# Fitting a minibinder to an acetyltransferase surface

How can a small protein grip a site that mixes charged side chains, exposed backbone and oily patches? Covering nonpolar surface is generally favorable, but each polar group taken out of water needs a new partner. The target posing this problem is a GCN5-like N-acetyltransferase domain-containing protein from Betaproteobacteria, and the binder is a helical miniprotein of 63 residues. All structures and effects on binding here are computed, not measured, and reflect a model's judgment of the interface.

Target sequence: MITIRPATPEDLPALFAYLGEQLAENGRDGLLFQPMAPTTEGVPLAMRERFSAGMTSSPGHPGWRHVWIALDDDGAIAGHIDLRGRPEPASSHRTLLGMGVRHDLRRAGIGTRLVQEALAWARASGFAWVDLEVLSQNHKARALYVRMGFVETGEVPDLYRIEGQSIGAVSMSLRM

Starting binder: SEETREERVARLAYKAFNYYGGEEGREAIREIREIIKGASPDERRKIAEIILQMARSDSFNYF

This is the structural model for those sequences.
Amino acid sequence: MITIRPATPEDLPALFAYLGEQLAENGRDGLLFQPMAPTTEGVPLAMRERFSAGMTSSPGHPGWRHVWIALDDDGAIAGHIDLRGRPEPASSHRTLLGMGVRHDLRRAGIGTRLVQEALAWARASGFAWVDLEVLSQNHKARALYVRMGFVETGEVPDLYRIEGQSIGAVSMSLRM
Amino acid sequence: SEETREERVARLAYKAFNYYGGEEGREAIREIREIIKGASPDERRKIAEIILQMARSDSFNYF
């Protein structure tokens, strides 16, 4: 049984351990999902600060971030999703989405449930749009977002060069 | 339990990046400059890496 709830600051140590494991799997079987080289050094300090400080900021304040976690029966983190503010005040009617699901659980429908939770919150909170960026090669994530109603708004080929690979990115948006 | 120099730089960089147009952001920039003044070349490199990481997008969607 998977339980989904908002994260609290007390969850951050476990969340960062989980995200560190996800970053260590980046590039497994030649599939990158983050625009960075694979790393076993854990979540960078800058990223940790964005999560910790962002989670204590209300929507509408610079840097705000709202995080949900999915928990398995043992209380271990099975996945996460966040919504966060865009940097420009003129874009405050939009929010950015990021997420991940633990490798061994990606076929259990956790991704769909996480997106549903975040979209329900975004709608209730009055956001007009949800935006995301996904690497062009991440066909499974792109298919999920299309099923959830996102539309691909553009692709930038060759946006990243990582370990000799040219990698594009796709922008996707959903109108609430 | 105590905030390391690197952790302090990360916190200050967050404020500088997100509150640049206000006094909180300006104060964070001043504090970073003071840390840099007291830092060795190797320490300055680590500080620069944290600041550059703060400027990057921090996640792409995955599974």

Each mutant is made from the baseline, the best design so far. Replacements are always in the binder, and the partners they touch belong to the target.

## The tail and the helical face

Mutant 1 changes aspartate 58 to arginine, asparagine 61 to leucine, tyrosine 62 to phenylalanine and phenylalanine 63 to methionine. Asp58 pairs with target Arg50, Arg65 and Arg84, and the others all contact Met99. Is recognition compromised?

Prediction: Yes, severely, and no reliable bound structure emerges. Placing a positive charge among arginines is one plausible cause.

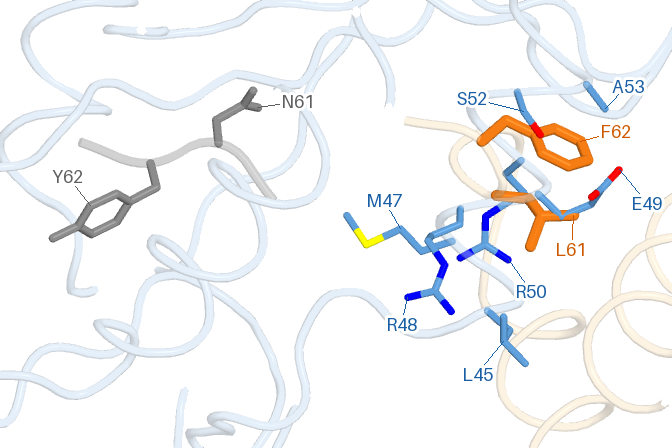
Tyrosine 62 to phenylalanine and asparagine 61 to leucine, overlaid on the baseline pose, with old side chains gray, new ones orange and target residues, including Met47 and Arg50, blue. Here and below, any dashes link polar atoms that lie close in one sampled model; the text follows the consensus of the predictions, so the two can differ.

Mutant 2 changes glutamate 7 to phenylalanine, asparagine 61 to phenylalanine and phenylalanine 63 to proline. Glu7 grazes target Leu45, Asn61 hydrogen-bonds to Tyr145, and Phe63 lies against Met99 and Leu144. How does predicted affinity compare with the baseline?

Prediction: It falls far short. The model cannot place the binder with confidence, perhaps because the tail gives up both polar and nonpolar contacts.

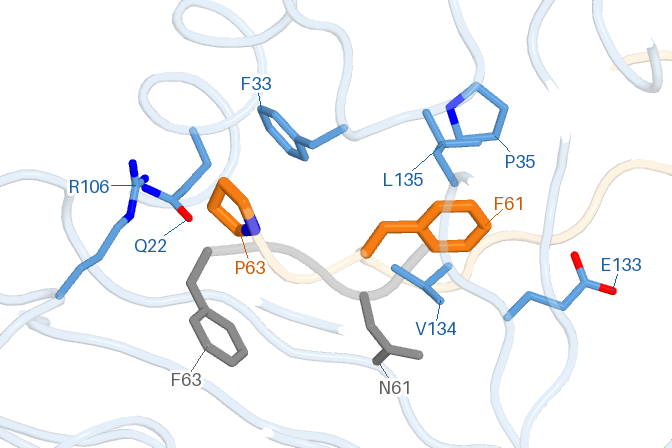
Asparagine 61 to phenylalanine and phenylalanine 63 to proline, with target Phe33, Arg106 and Glu133.

Mutant 3 changes alanine 10 to tyrosine, asparagine 18 to phenylalanine, tyrosine 19 to arginine and alanine 55 to arginine. Ala10 meets target Leu45, Asn18 and Tyr19 meet Pro62, and Ala55 grazes Arg50. Is modelled binding tightened or loosened?

Prediction: Greatly loosened, by the look of it, with no dependable pose. Larger side chains may crowd the helical face.

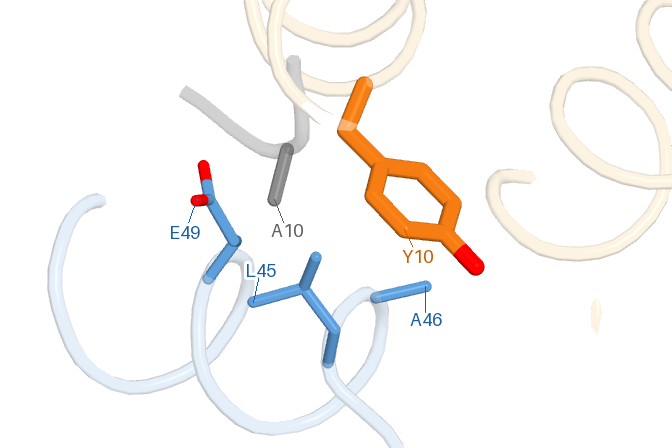
Alanine 10 to tyrosine, with target Leu45, Ala46 and Glu49.

Mutant 4 changes tyrosine 14 to phenylalanine, glutamine 53 to aspartate and serine 57 to leucine. Tyr14 rests on target Glu49, Arg50 and Ala53 and hydrogen-bonds to the Gly63 backbone. The Gln53 backbone bonds to Arg50, and Ser57 brushes Arg84. Does recognition suffer?

Prediction: No, it improves, and this becomes the baseline. Phe14 keeps the same partners without the hydrogen bond, Asp53 keeps its backbone bond, and Leu57 has no lasting contact. An acid near target Arg50 may help, though no replacement is tested alone.

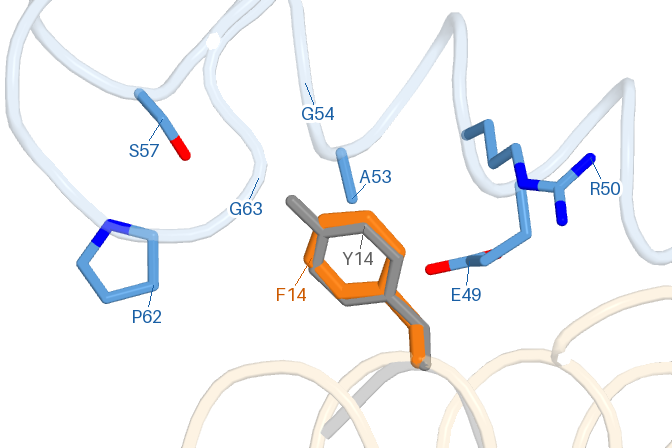
Tyrosine 14 to phenylalanine, with target Glu49, Arg50, Ala53 and Gly63.

Mutant 5 changes glutamate 7 to histidine, alanine 10 to valine, tyrosine 19 to phenylalanine and alanine 55 to threonine. The first two lie by target Leu45, Tyr19 by Pro62 and Ala55 by Arg50. How does its expected affinity compare?

Prediction: It falls far below the baseline. His7 settles against Leu45 and Val10 reaches Glu49, but the tail loses contacts with Arg84, Glu133 and Leu19. Extra helix packing may come at the tail's expense.

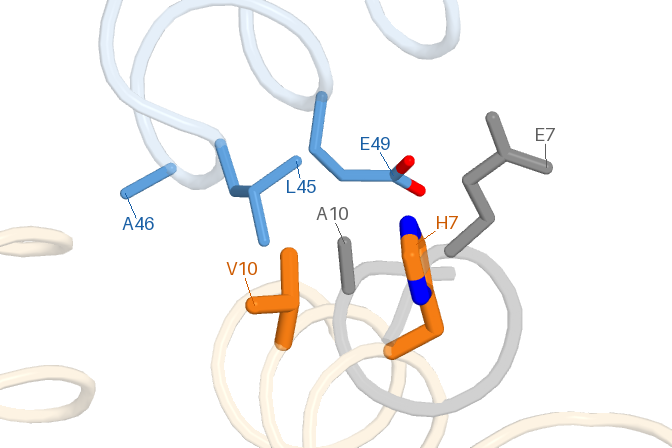
Alanine 10 to valine and glutamate 7 to histidine, with target Leu45 and Glu49.

## The loop leaving the third helix

Mutant 6 changes aspartate 58 to alanine, phenylalanine 60 to serine and tyrosine 62 to phenylalanine. In this baseline, Asp58 forms salt bridges with target Arg65 and Arg84, Phe60 touches Gln34 and Met47, and Tyr62 lies among Leu19, Leu23 and His80. Does modelled binding tighten or loosen?

Prediction: Seemingly neither, so the baseline stays. The salt bridges go and the binder shifts, bringing Phe62 against Pro35, Val134, Leu135 and Tyr160, which may compensate.

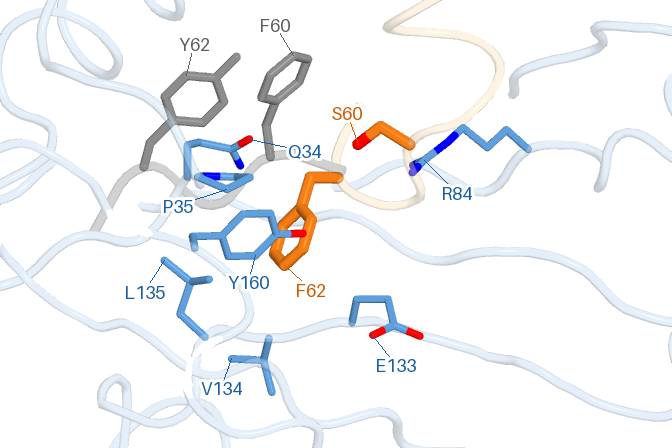
Tyrosine 62 to phenylalanine and phenylalanine 60 to serine, with the old binder overlaid on the new pose near target Pro35 and Tyr160.

Mutant 7 changes phenylalanine 14 to tyrosine, methionine 54 to lysine and asparagine 61 to serine. Phe14 and Met54 both touch target Glu49, while Asn61 hydrogen-bonds to Glu133 and Tyr145. Is recognition compromised?

Prediction: Yes, badly, and the binder's placement is uncertain. Burying a charge where methionine packed could be costly.

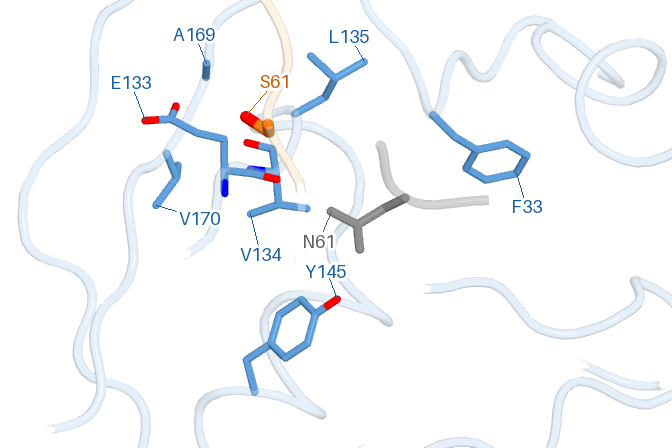
Asparagine 61 to serine, overlaid on the baseline pose, with target Glu133 and Tyr145.

Mutant 8 changes arginine 11 to glutamine, isoleucine 50 to valine, alanine 55 to serine and phenylalanine 60 to tryptophan. Arg11 touches target Glu49, Ile50 and Ala55 skim the same target helix, and Phe60 meets Gln34 and Met47. Where does predicted affinity stand against the baseline?

Prediction: It falls short. Gln11 retains Glu49 and Val50 meets Leu45, but Trp60 holds only Met47. Neighboring tail contacts also go, suggesting that the larger ring fits poorly.

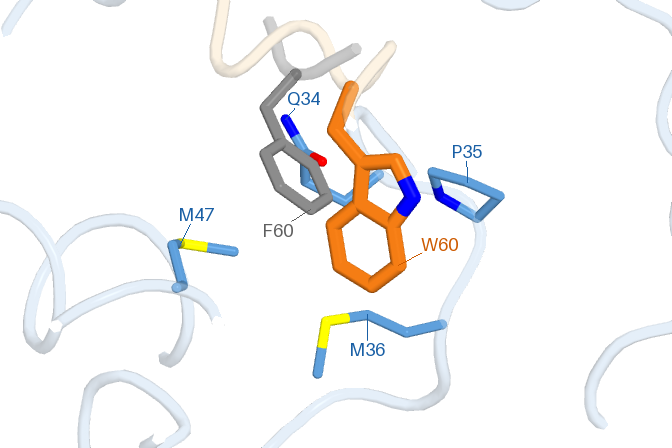
Phenylalanine 60 to tryptophan, with target Gln34 and Met47.

Mutant 9 changes glutamate 2 to asparagine, arginine 56 to glutamine, aspartate 58 to alanine and tyrosine 62 to phenylalanine. Glu2 has no regular partner, the Arg56 backbone bonds to target Arg50, Asp58 bridges Arg65 and Arg84, and Tyr62 lies by Leu19. Is computed binding tighter or looser?

Prediction: Much looser, it seems. The bond from position 56 and the salt bridges disappear. Unlike in mutant 6, Phe62 stays roughly where tyrosine was, so perhaps nothing offsets the loss.

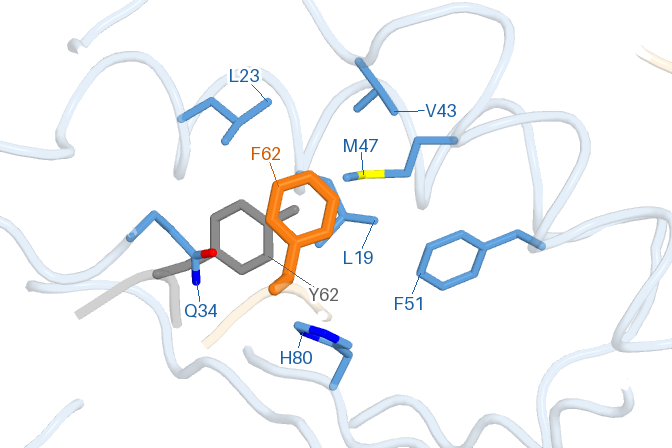
Tyrosine 62 to phenylalanine, with the old binder overlaid on the new pose near target Leu19, Leu23 and His80.

Mutant 10 changes phenylalanine 14 to tyrosine, methionine 54 to glutamate, phenylalanine 60 to leucine and tyrosine 62 to arginine. The first two touch target Glu49, Phe60 touches Met47, and Tyr62 touches Leu19 and Leu23. Does recognition suffer?

Prediction: Yes, greatly, and no trustworthy pose results. Glu54 might repel target Glu49, and arginine seems ill suited to a leucine patch.

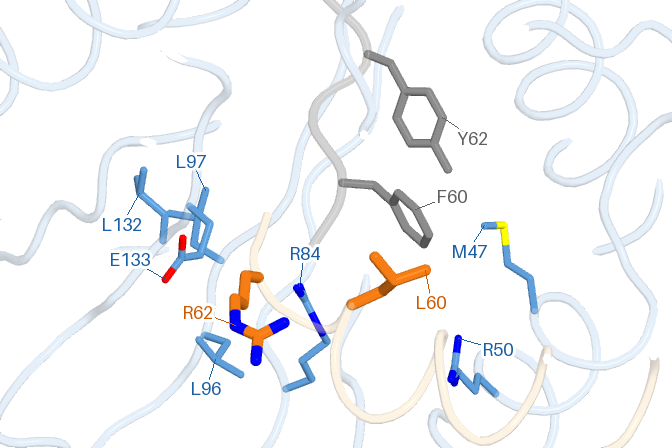
Tyrosine 62 to arginine and phenylalanine 60 to leucine, overlaid on the baseline pose, with target Met47, Arg84 and Glu133.

Mutant 11 changes arginine 56 to aspartate, aspartate 58 to methionine and tyrosine 62 to phenylalanine. The first two engage the target's arginines, and the Tyr62 backbone bonds to Met99. How does expected affinity compare?

Prediction: It trails the baseline by far, with no convincing placement. Methionine cannot replace the salt bridges, which probably contributes.

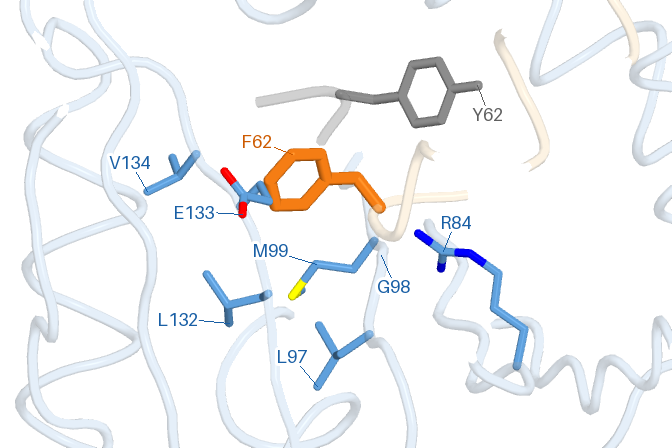
Tyrosine 62 to phenylalanine, overlaid on the baseline pose, with target Arg84, Met99 and Glu133.

## The tip of the tail and its surroundings

Mutant 12 changes glutamate 23 to aspartate, arginine 56 to leucine, phenylalanine 60 to serine and asparagine 61 to glycine. Glu23 lacks a steady partner, while Arg56 contacts target Arg50, Phe60 meets Met47, and Asn61 bonds to Glu133 and Tyr145. Is modelled binding tightened or loosened?

Prediction: Loosened, apparently. The binder shifts, leaving Leu56, Ser60 and Gly61 with only glancing contacts. The tail may have lost too many holds at once.

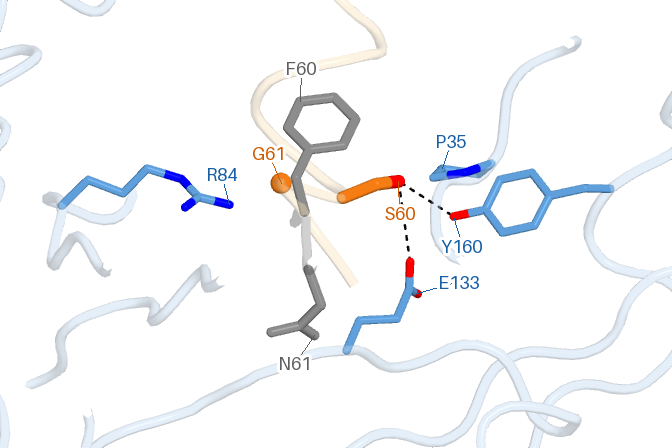
Phenylalanine 60 to serine and asparagine 61 to glycine, with the old binder overlaid on the new pose near target Pro35, Arg84 and Glu133.

Mutant 13 changes alanine 10 to valine, alanine 55 to arginine and phenylalanine 63 to glutamine. The alanines lie by target Leu45 and Arg50 respectively, and Phe63 nestles against Met99, Ala141 and Leu144. Is recognition compromised?

Prediction: Yes. Val10 adds Glu49, Arg55 finds no partner, and Gln63 turns to Phe33 and Arg106. Losing the ring's nonpolar packing is a likely cost.

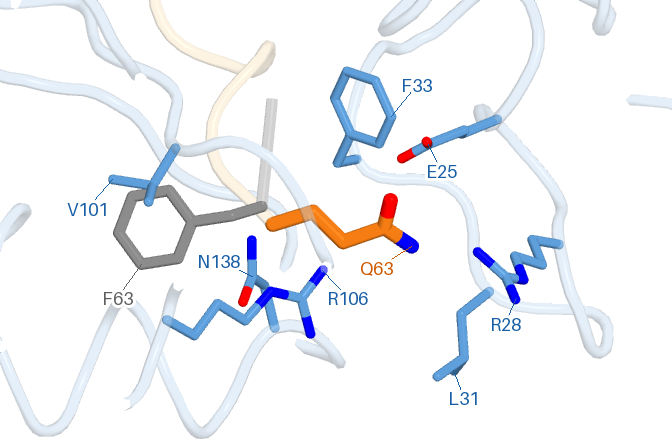
Phenylalanine 63 to glutamine, with target Phe33 and Arg106.

Mutant 14 changes phenylalanine 14 to valine, phenylalanine 60 to serine and tyrosine 62 to leucine. Phe14 spans target Glu49, Arg50, Ala53 and Gly63, Phe60 meets Met47, and Tyr62 meets Leu19 and His80. How does predicted affinity compare?

Prediction: It falls short of the baseline. In a shifted pose, Val14 misses Ala53 and Gly63, Ser60 is unengaged, and Leu62 rests on Gln34, Met36 and Met47. Smaller side chains may cover too little surface.

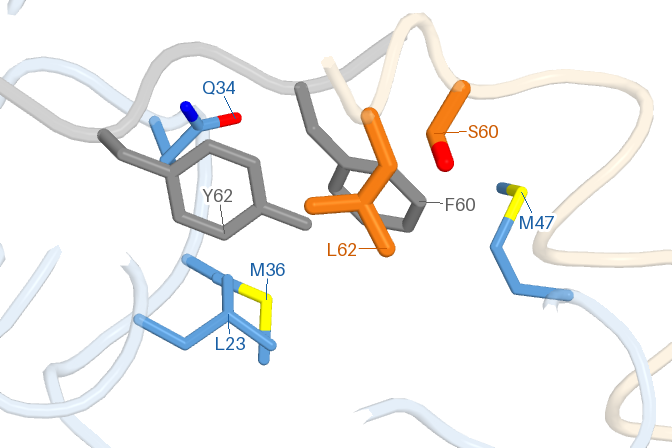
Tyrosine 62 to leucine and phenylalanine 60 to serine, with the old binder overlaid on the new pose near target Gln34, Met36 and Met47.

Mutant 15 changes asparagine 18 to tyrosine, leucine 52 to glutamine, asparagine 61 to glycine and tyrosine 62 to alanine. Asn18 contacts target Pro62 and Gly63, Leu52 has no steady partner, Asn61 bonds to Glu133 and Tyr145, and Tyr62 lies by Leu19 and Met99. Does computed binding tighten or loosen?

Prediction: It appears to tighten, making this the baseline. Tyr18 hydrogen-bonds to Arg50, while Gln52 stays unengaged. The Gly61 backbone bonds to Met99, Glu133 and Tyr145, and that of Ala62 to Gln34. Glycine may let the tail approach the target's strands, but mutant 12 suggests that any benefit depends on its neighbors.

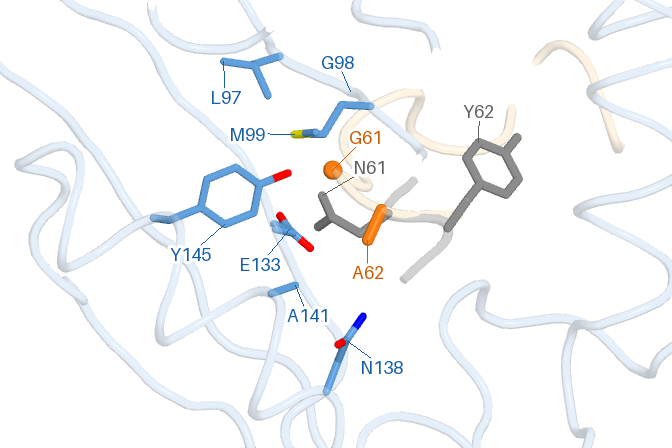
Tyrosine 62 to alanine and asparagine 61 to glycine, with the old binder overlaid on the new pose near target Met99, Glu133 and Tyr145.

## The first helix and the target's strands

Mutant 16 changes glutamate 6 to glycine, phenylalanine 17 to leucine and glycine 61 to alanine. Glu6 skims target Leu45, Phe17 makes no lasting contact, and Gly61 bonds to Met99, Glu133 and Tyr145. Does recognition suffer?

Prediction: No, it is essentially unaffected, and the baseline stays. Ala61 keeps the Met99 bond and leans on Tyr145, possibly offsetting the lost hydrogen bonds.

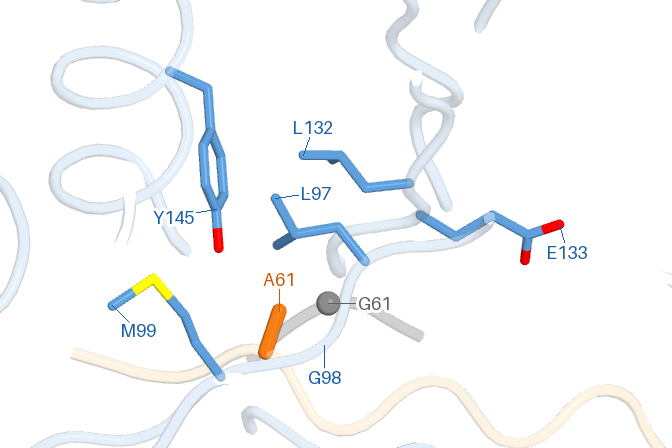
Glycine 61 to alanine, with target Met99, Glu133 and Tyr145.

Mutant 17 changes alanine 10 to glutamine, arginine 11 to valine, phenylalanine 14 to tyrosine and tyrosine 18 to phenylalanine. Together these residues cover target Leu45, Glu49, Arg50 and Pro62. How does expected affinity compare?

Prediction: It falls far short of the baseline. Without a reliable pose, the contacts cannot say why.

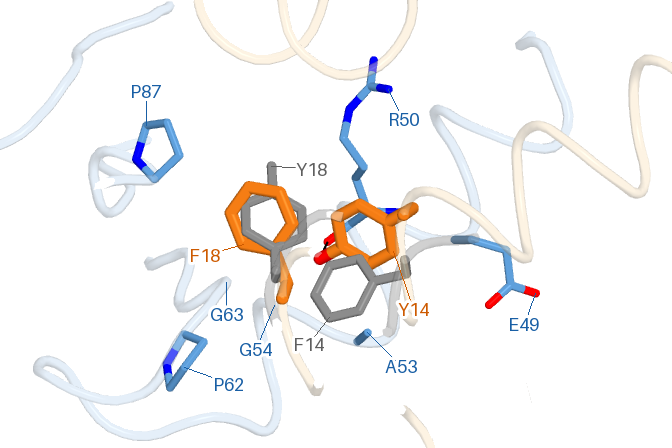
Phenylalanine 14 to tyrosine and tyrosine 18 to phenylalanine, with target Arg50, Pro62 and Gly63.

Mutant 18 changes arginine 8 to lysine, aspartate 58 to alanine, serine 59 to arginine and phenylalanine 60 to serine. Arg8 is unengaged, Asp58 bridges target Arg65 and Arg84, Ser59 bonds to Glu133, and Phe60 now lies among Pro35, Leu135 and Tyr160. Is modelled binding tightened or loosened?

Prediction: Sharply loosened, by the look of it, with no settled placement. Removing an acid and adding a base near the target's arginines probably hurts.

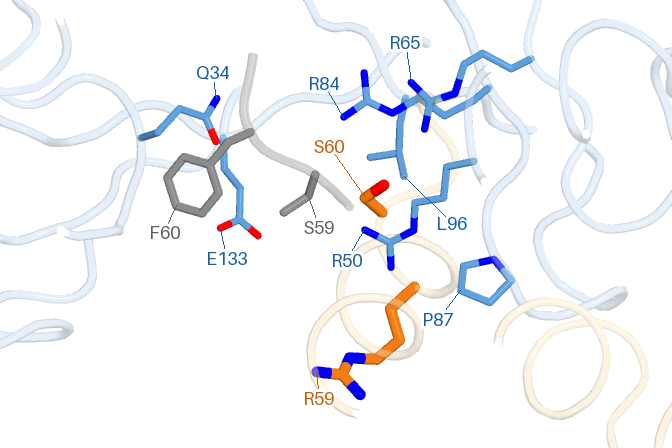
Phenylalanine 60 to serine and serine 59 to arginine, overlaid on the baseline pose, with target Arg65, Arg84 and Glu133.

Mutant 19 changes phenylalanine 17 to valine, serine 59 to asparagine, phenylalanine 60 to serine and alanine 62 to phenylalanine. Phe17 lacks a partner, Ser59 bonds to target Glu133, Phe60 occupies the Leu135 patch, and the Ala62 backbone bonds to Gln34. Is recognition compromised?

Prediction: No, it improves, and these replacements are kept. Asn59 and Ser60 preserve backbone bonds to Glu133 and Arg84. Phe62 packs against Phe33, Arg106 and Ala141, while binder Phe63 gains Gly98 and Met99. This packing plausibly outweighs the ring lost at position 60.

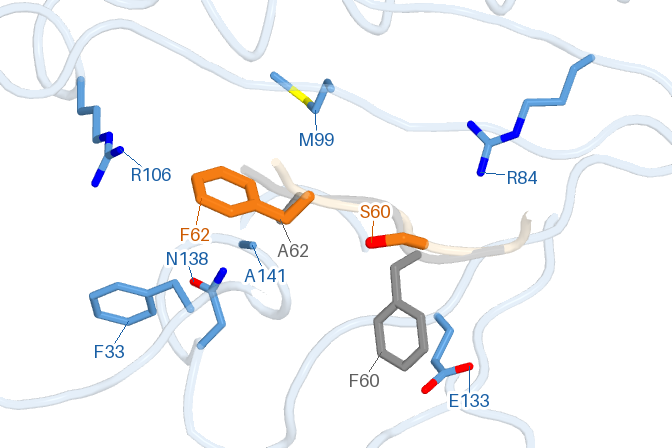
Phenylalanine 60 to serine and alanine 62 to phenylalanine, with target Phe33, Arg84, Arg106 and Ala141.

## The whole interface

Mutant 19 is the best design overall, with a confidently modelled interface and predicted binding far better than that of the starting binder.

Final binder: SEETREERVARLAFKAVYYYGGEEGREAIREIREIIKGASPDERRKIAEIIQDMARLDNSGFF

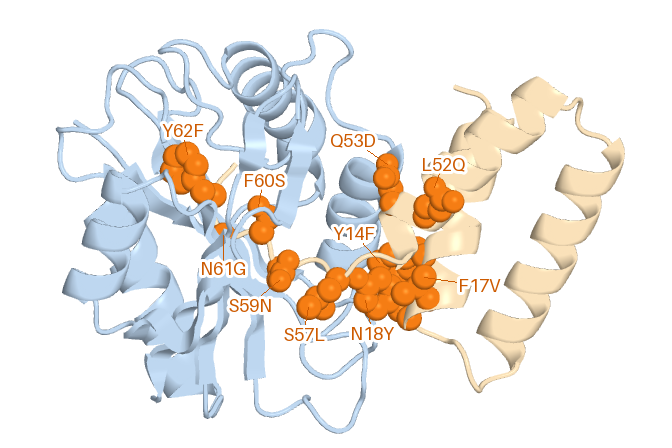
The final complex, with the target pale blue, the binder pale orange and side chains that differ from the start as orange spheres.

Because the replacements come in groups, lessons about single positions are inferences. On the binder's helices, the predictions favor a small Ala10 against target Leu45, aromatic Phe14 and Tyr18 by target Gly63, and an uncharged Met54 against target Ala46, Glu49 and Arg50.

In the tail, they favor an acidic Asp58 facing target Arg50, Arg65 and Arg84. Binder positions 59 to 61 work mainly through backbone hydrogen bonds, with compact polar residues at 59 and 60 and glycine or alanine at 61. Phenylalanines at 62 and 63 then cover the surfaces around target Phe33 and Met99.

The predictions disfavor mutants that enlarge binder position 10, restore tyrosine at 14, charge position 54, add nonpolar bulk at 61, or replace Arg56 or Phe63. Removing Asp58 is also best avoided, since it is tolerated only in a mutant whose tail finds new packing elsewhere.